# Substitutions in a nanobody against YbeY

The target is endoribonuclease YbeY from Bacillota.

Target sequence: MEIMISYSDQKYCNEETEQLILKVLKKGAELQKLPEDAELGVLICGAERIHELNRDYRGIDAPTDVLSFALNEGEDYIPEEEKALGDIILNIDRAKEQAHMYGHSEEREMAYLSVHGFLHILGYDHYEAEEKKEMRKAEEDILGACGLQRVVTEGKIERKENETGEING

Starting nanobody, numbered sequentially along the chain: QVQLVESGGGLVQAGGSLRLSCAASGSTSSLYRMGWYRQAPGKERELVAAIRMILEKPYYADSVKGRFTISRDNAKNTVYLQMNSLKPEDTAVYYCAADDLLDKKTYWGQGTQVTVSS

Co-folded model of the target and the binder:
Amino acid sequence: MEIMISYSDQKYCNEETEQLILKVLKKGAELQKLPEDAELGVLICGAERIHELNRDYRGIDAPTDVLSFALNEGEDYIPEEEKALGDIILNIDRAKEQAHMYGHSEEREMAYLSVHGFLHILGYDHYEAEEKKEMRKAEEDILGACGLQRVVTEGKIERKENETGEING
Amino acid sequence: QVQLVESGGGLVQAGGSLRLSCAASGSTSSLYRMGWYRQAPGKERELVAAIRMILEKPYYADSVKGRFTISRDNAKNTVYLQMNSLKPEDTAVYYCAADDLLDKKTYWGQGTQVTVSS
């Protein structure tokens, strides 16, 4: 899988963060058995940029912790246009705040949000109990394979469900 | 509603250059991807180049890599295709397209003819 990481501002550039996100998303692609030529975009940003995107693309006038946009959904899918699966938008400042609030490492929280957005692009969902269980298992498998095992409180906060970019879907 | 207006097509000698422009107007705030398709007589429409609006990542078909460059002007919702080292095989009608994430539809321009003579 080819992964492109971009930043809304140079101040967010961080090699350790890049390597972490690359590691967990490449492992996720391997475990999900995606084609080697699949492509994924990641934008690392703050609250201001993700607020604009949430408003413009989701109709929600609020910041969030992560957004995901699947490119392989919709009525006019063109399968040979490019191998891009979609884009993940990570609010890095919010991830760090959530890590502090929940007692997680920043690495664990950033990895979780990245994997969560990734699985939504693949069509995982958590509105039904069975789908929720499947998604959480997939998250745990990916994070566990990267040495970033789930912590006790990681999935219990309603804000994560509202901040996944799937509020209407 | 999104309207797309192409310009810049024409006749050019092999090895020459052209620059296509596509200006988007209307409800453009949720446009996710813009790009260029082409269709030669008797062939299917094919993707030439595209750019994602959020990450600004360009994509190119293998047949145009290294010769064509896609770019955008964010302030004008305009996408450009710089076509260098043109070959007779590049002769086609070039269509601008834009994908909107809110209504999940693809909008198309009217097309502009590019003709590359030997």

Nothing here is measured: the structures and all effects on binding are computed predictions.

## CDR1 and CDR2 around target Y57 and D87

The first variant changes L to H at position 31, where the binder's backbone hydrogen-bonds to target Y57. It ranks level with the starting design, which remains the running best. H31 keeps the bond, which probably depends little on the side chain, although binder Y32 and L101 lose contact with Y57.

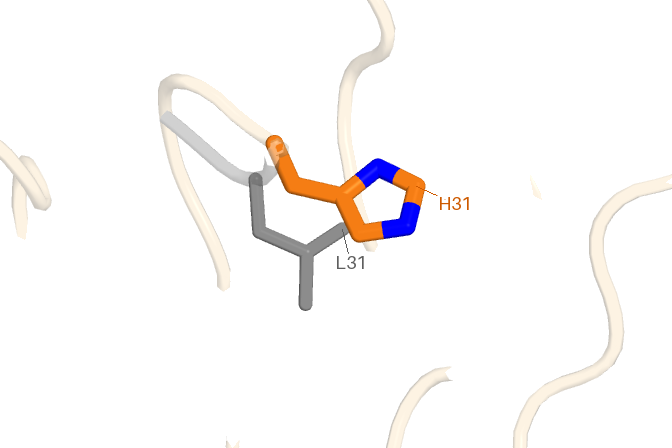
L to H at position 31, old side chain gray and new orange; target residues, blue in close-ups, are too distant to appear here. Dashes in these pictures mark polar contacts in a single prediction; the text counts only contacts that most of the models share.

Next comes I to N at position 54, whose isoleucine rests against target L53, Y57 and F69. Predicted affinity decreases sharply. The binder can no longer be placed reliably, plausibly because a polar amide suits this hydrophobic patch poorly.

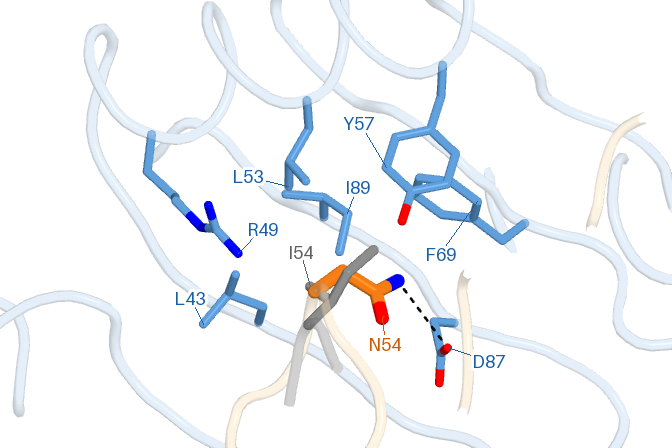
I to N at position 54, with target L53, Y57 and F69.

S to T at position 29 is paired with L to S at position 55. S29 grazes target D56 and Y57, while L55 lies on the strand residues G41, V42, L43 and D87. The variant scores far below the running best and yields no dependable pose. Losing the nonpolar cover over the strands is a likely cause, though neither substitution is tested alone.

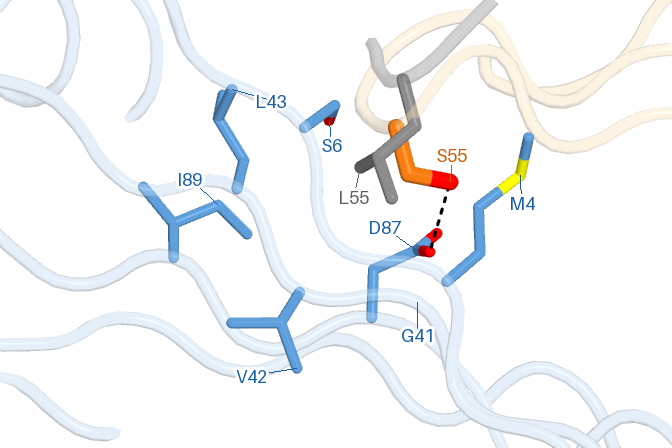
L to S at position 55, with target G41, V42, L43 and D87.

Another variant combines S to T at position 30 with L to M at position 101, in CDR3. Both original residues touch target Y57, and L101 also meets F69. The ranking hardly moves, and neither is kept. M101 retains only F69, T30 skims the surface, and binder R33 loses its salt bridge to target E81, suggesting that the lost contacts contribute little here.

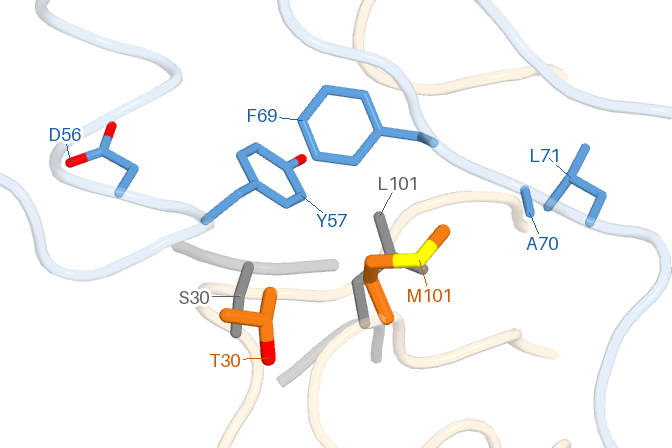
S to T at position 30 and L to M at position 101, with target D56, Y57 and F69.

R to T at position 52 comes with L to V at position 55. R52 touches target L71 and forms a salt bridge with D87, while L55 covers G41 to L43 and D87. Predicted affinity increases, and this becomes the running best. T52 hydrogen-bonds to D87, V55 stays on G41, V42 and D87, and binder Y32 gains a hydrogen bond to the backbone of target F69. Smaller side chains may let the loops settle better, but the credit belongs to the pair.

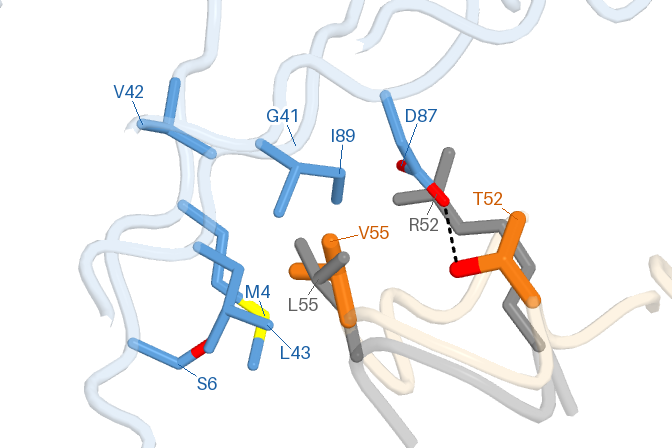
R to T at position 52 and L to V at position 55, with target G41, V42 and D87.

## CDR2 near target E39

K to M at position 57 replaces a lysine that forms salt bridges with target E2 and E39 and lies along M4, E39 and L40. The variant ranks lower. Methionine preserves that packing but cannot pair with the glutamates, so the charge seems to matter. Framework contacts with target I78 and E81 also disappear.

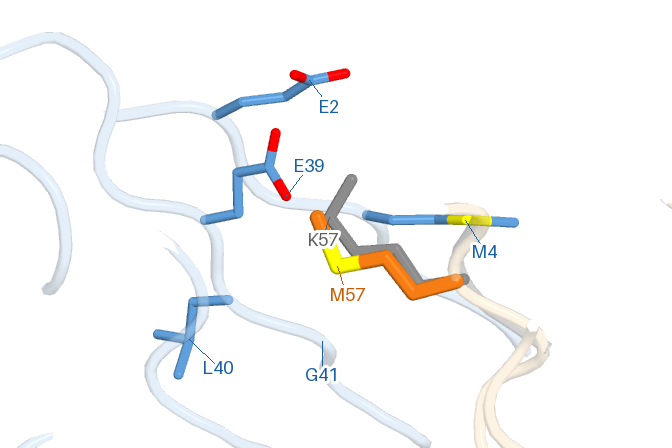
K to M at position 57, with target E2, M4, E39 and L40.

Y to F at position 59 is tried with L to I at position 102. Y59 sits against target E39, L71 and A84, whereas L102 only brushes D56 and Y57. This design is predicted to bind much worse. F59 contacts target K83 instead, and I102 remains peripheral. The tyrosine hydroxyl may help position the ring, though an effect of I102 cannot be excluded.

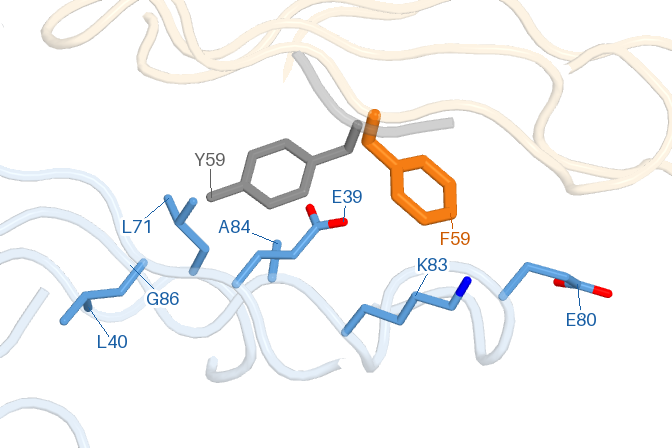
Y to F at position 59, with target E39, L71, K83 and A84.

The next pair is P to W at position 58 and Y to V at position 59. P58 lightly touches target M4 and E39, beside the tyrosine's site on E39, L71 and A84. The variant scores below the running best. Neither new residue holds a stable contact, and binder Y32 loses its grip on target F69. Removing the proline and the tyrosine ring may shift how the binder sits.

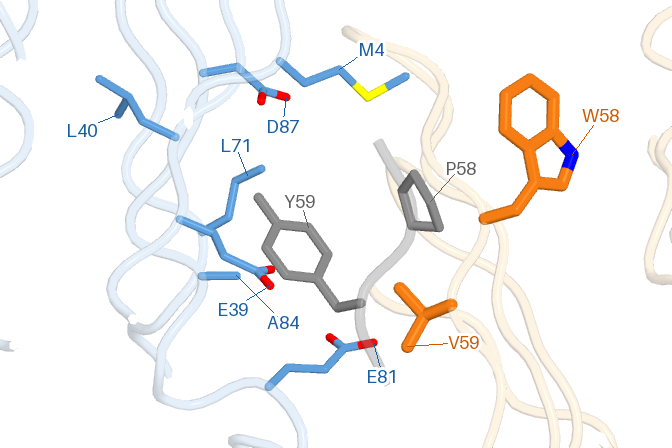
P to W at position 58 and Y to V at position 59, with target M4, E39, L71 and A84.

S to K at position 30, on the fringe of target D56 and Y57, accompanies Y to R at position 59, again removing the ring from E39, L71 and A84. Predicted affinity decreases. K30 reaches target D56, while R59 bonds to the E80 backbone and touches E81 but lies near positively charged K83. That repulsion and the lost ring packing may outweigh the gains, including a salt bridge from binder K104 to target E73.

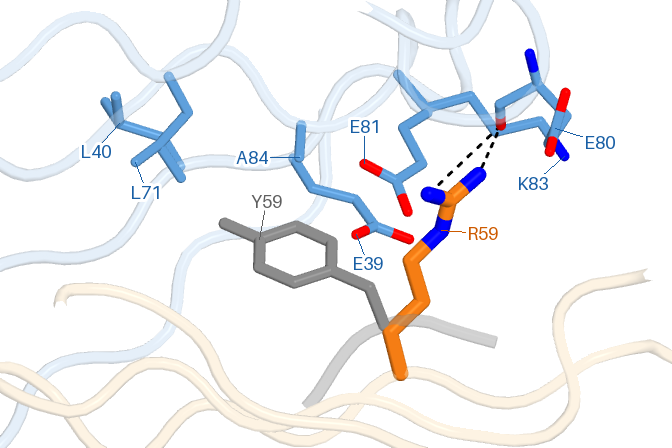
Y to R at position 59, with target E80, E81 and K83.

## The loops facing target L71 and R58

R to A at position 33 trims a side chain that leans on target L71. The variant ranks higher and becomes the running best. A33 scarcely reaches L71, but binder Y32 regains target Y57, framework Y37 bonds to the backbone of target I78, and framework L47 moves from target E81 to P79. Removing the long arginine probably lets this target loop settle against the framework.

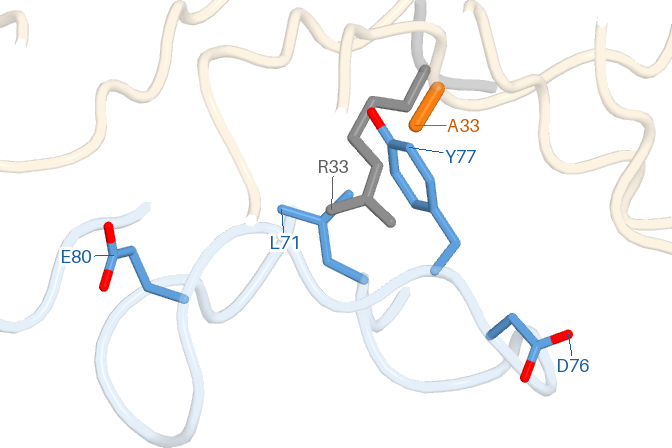
R to A at position 33, with target L71, D76, Y77 and E80.

L to Y at position 31 is combined with Y to N at position 59. L31 makes the backbone bond to target Y57, and Y59 still meets E39, L71 and A84. The result scores below the running best. Y31 keeps the bond, but N59 holds only A84, and the new framework contacts with target I78 and P79 vanish. Every replacement of Y59 has fared worse, which implicates that position, although each had a partner substitution.

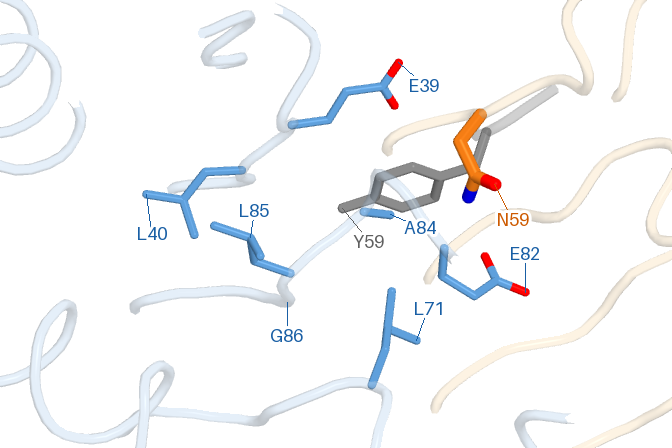
Y to N at position 59, with target E39, L71 and A84.

K to R at position 104 alters a residue with no lasting target contact. Predicted affinity is essentially unchanged, and lysine stays. R104 only grazes target E73, E75 and G169, apparently too loosely to matter.

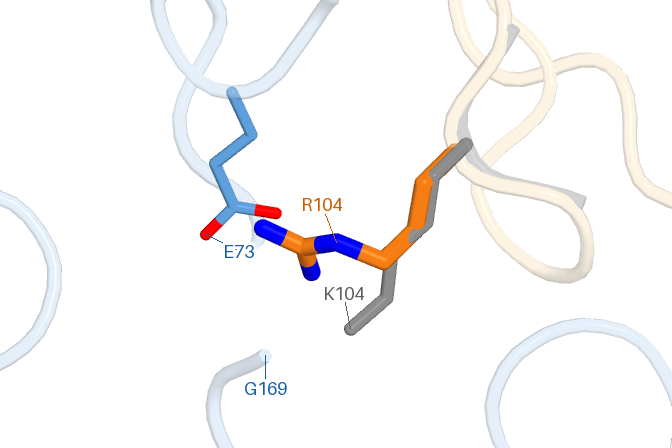
K to R at position 104, with target E73 and G169.

L to F at position 102 enlarges a side chain that now rests on target Y57 and R58. The variant ranks alongside the running best and is not adopted. F102 makes only glancing contact with target D56 to G59, so close packing here seems dispensable.

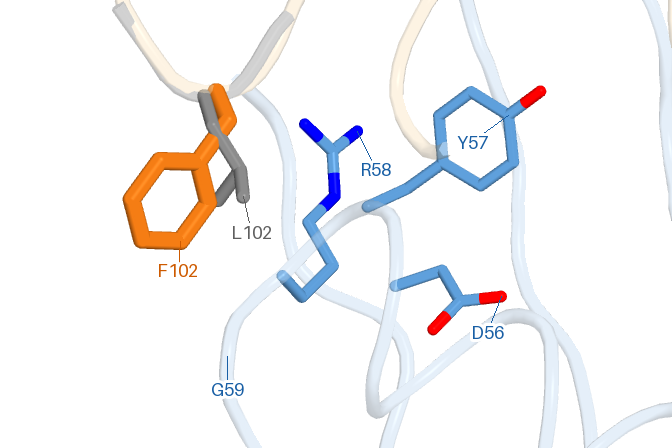
L to F at position 102, with target D56, Y57, R58 and G59.

M to R at position 34 changes a residue that does not consistently touch the target. This variant is predicted to bind better and becomes the running best. R34 makes no stable contact either, but binder V55 gains a backbone hydrogen bond to target D87 and binder T106 meets target D76, while binder K104 nears the like charge of target R58. The effect appears indirect, and the contacts do not explain how it arises.

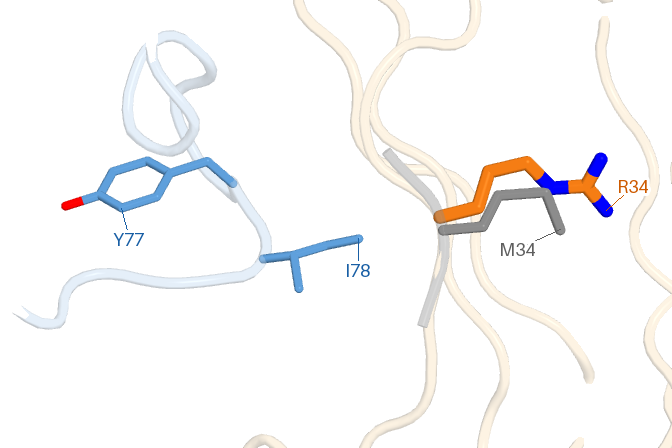
M to R at position 34, with target Y77 and I78.

## CDR1 and CDR3 at target Y57 and F69

S to T at position 29 returns, now with L to R at position 31. S29 skims target D56 and Y57, and the L31 backbone bonds to Y57. The pair ranks lower. Both interactions persist, so local contacts offer no explanation. Elsewhere, binder L47 loses target I78 and binder D62 approaches target D37, another acid, either of which might contribute.

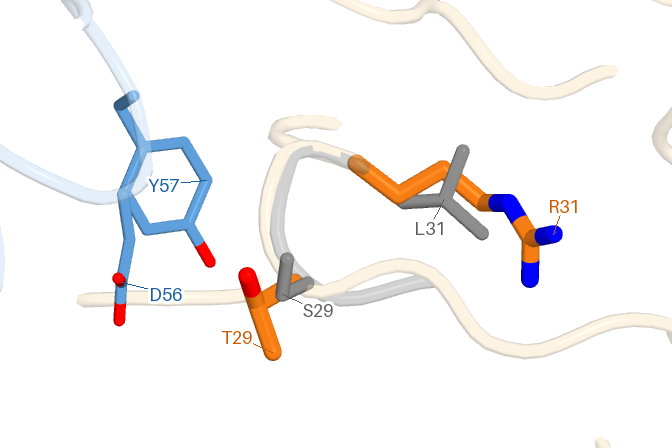
S to T at position 29 and L to R at position 31, with target D56 and Y57.

L to I at position 31 changes the same backbone partner of target Y57 on its own. It scores about even with the running best, so leucine remains. The bond survives, as expected for a main-chain interaction. Binder D62 again approaches target D37, so that approach alone probably costs little.

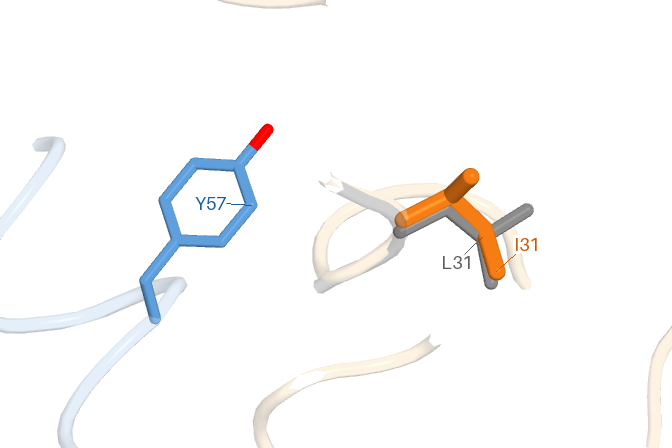
L to I at position 31, with target Y57.

Y to W at position 32 replaces a ring nestled among target Y57, F69, L71 and D87, with hydrogen bonds to the D87 side chain and the backbones of F69 and D87. Predicted affinity decreases. W32 also reaches target A70 and G86 and still bonds to D87, but the backbone bonds are gone. Broader packing apparently cannot replace the tyrosine's polar fit.

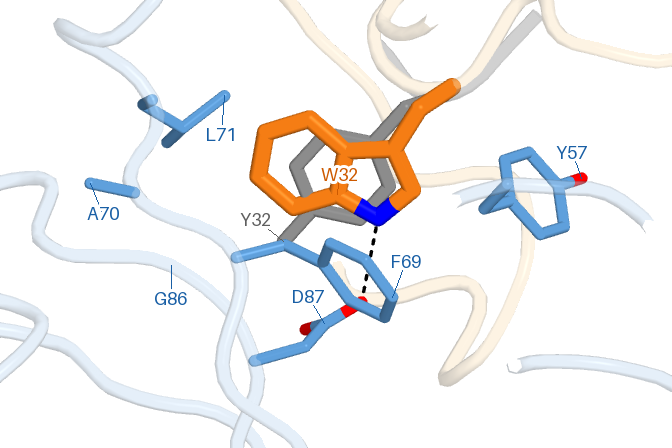
Y to W at position 32, with target Y57, F69, L71 and D87.

L to F at position 101 puts a ring where leucine contacts target Y57, F69 and E73. The variant is predicted to bind worse. F101 exchanges E73 for target R58, while binder L47 and V55 lose target I78 and M4, respectively. Since flexible methionine was tolerated in an earlier pair, the rigid ring may be nudging the binder out of position.

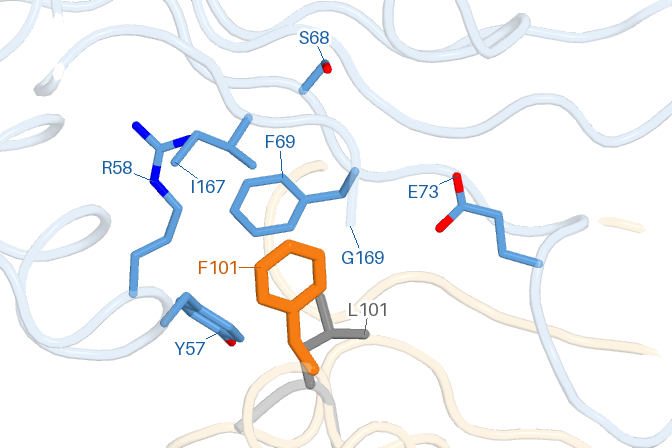
L to F at position 101, with target Y57, R58, F69 and E73.

## The whole interface

The best design carries R to A at position 33, M to R at position 34, R to T at position 52 and L to V at position 55. It ranks far higher than the start, and its interface is predicted with confidence.

Final sequence: QVQLVESGGGLVQAGGSLRLSCAASGSTSSLYARGWYRQAPGKERELVAAITMIVEKPYYADSVKGRFTISRDNAKNTVYLQMNSLKPEDTAVYYCAADDLLDKKTYWGQGTQVTVSS

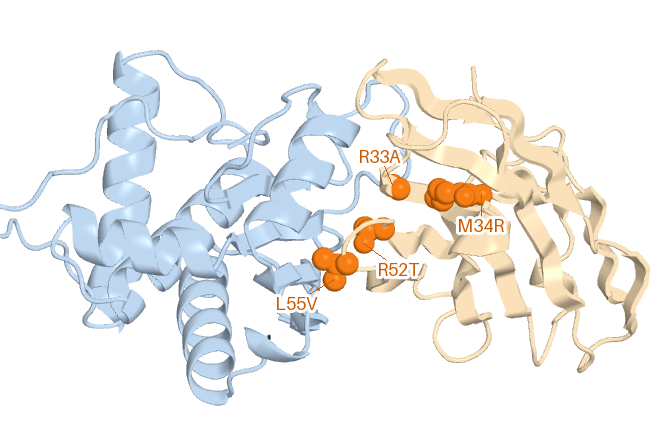
The final complex, target pale blue and binder pale orange, with side chains that differ from the start as orange spheres.

The predictions favor a binder that surrounds target D87 with hydrogen bonds and covers the nonpolar surface beside it. Binder Y32, T52 and the V55 backbone supply those bonds. Aliphatic side chains supply the cover: I54 and L101 on target Y57 and F69, and V55 on the strand from G41 to L43. Nearby, a positive charge at position 57 suits target E2 and E39, and tyrosine at 59 appears to suit E39, L71 and A84.

A small residue at 33 is favored, apparently helping framework Y37 and L47 meet the target loop around I78. Arginine at 34 is also favored, for unclear reasons. Position 31 acts through its backbone and accepts histidine or isoleucine.

The predictions argue against a polar residue at 54 and probably 55, a neutral one at 57, tryptophan at 32, phenylalanine at 101 and, on evidence from paired substitutions, replacing Y59.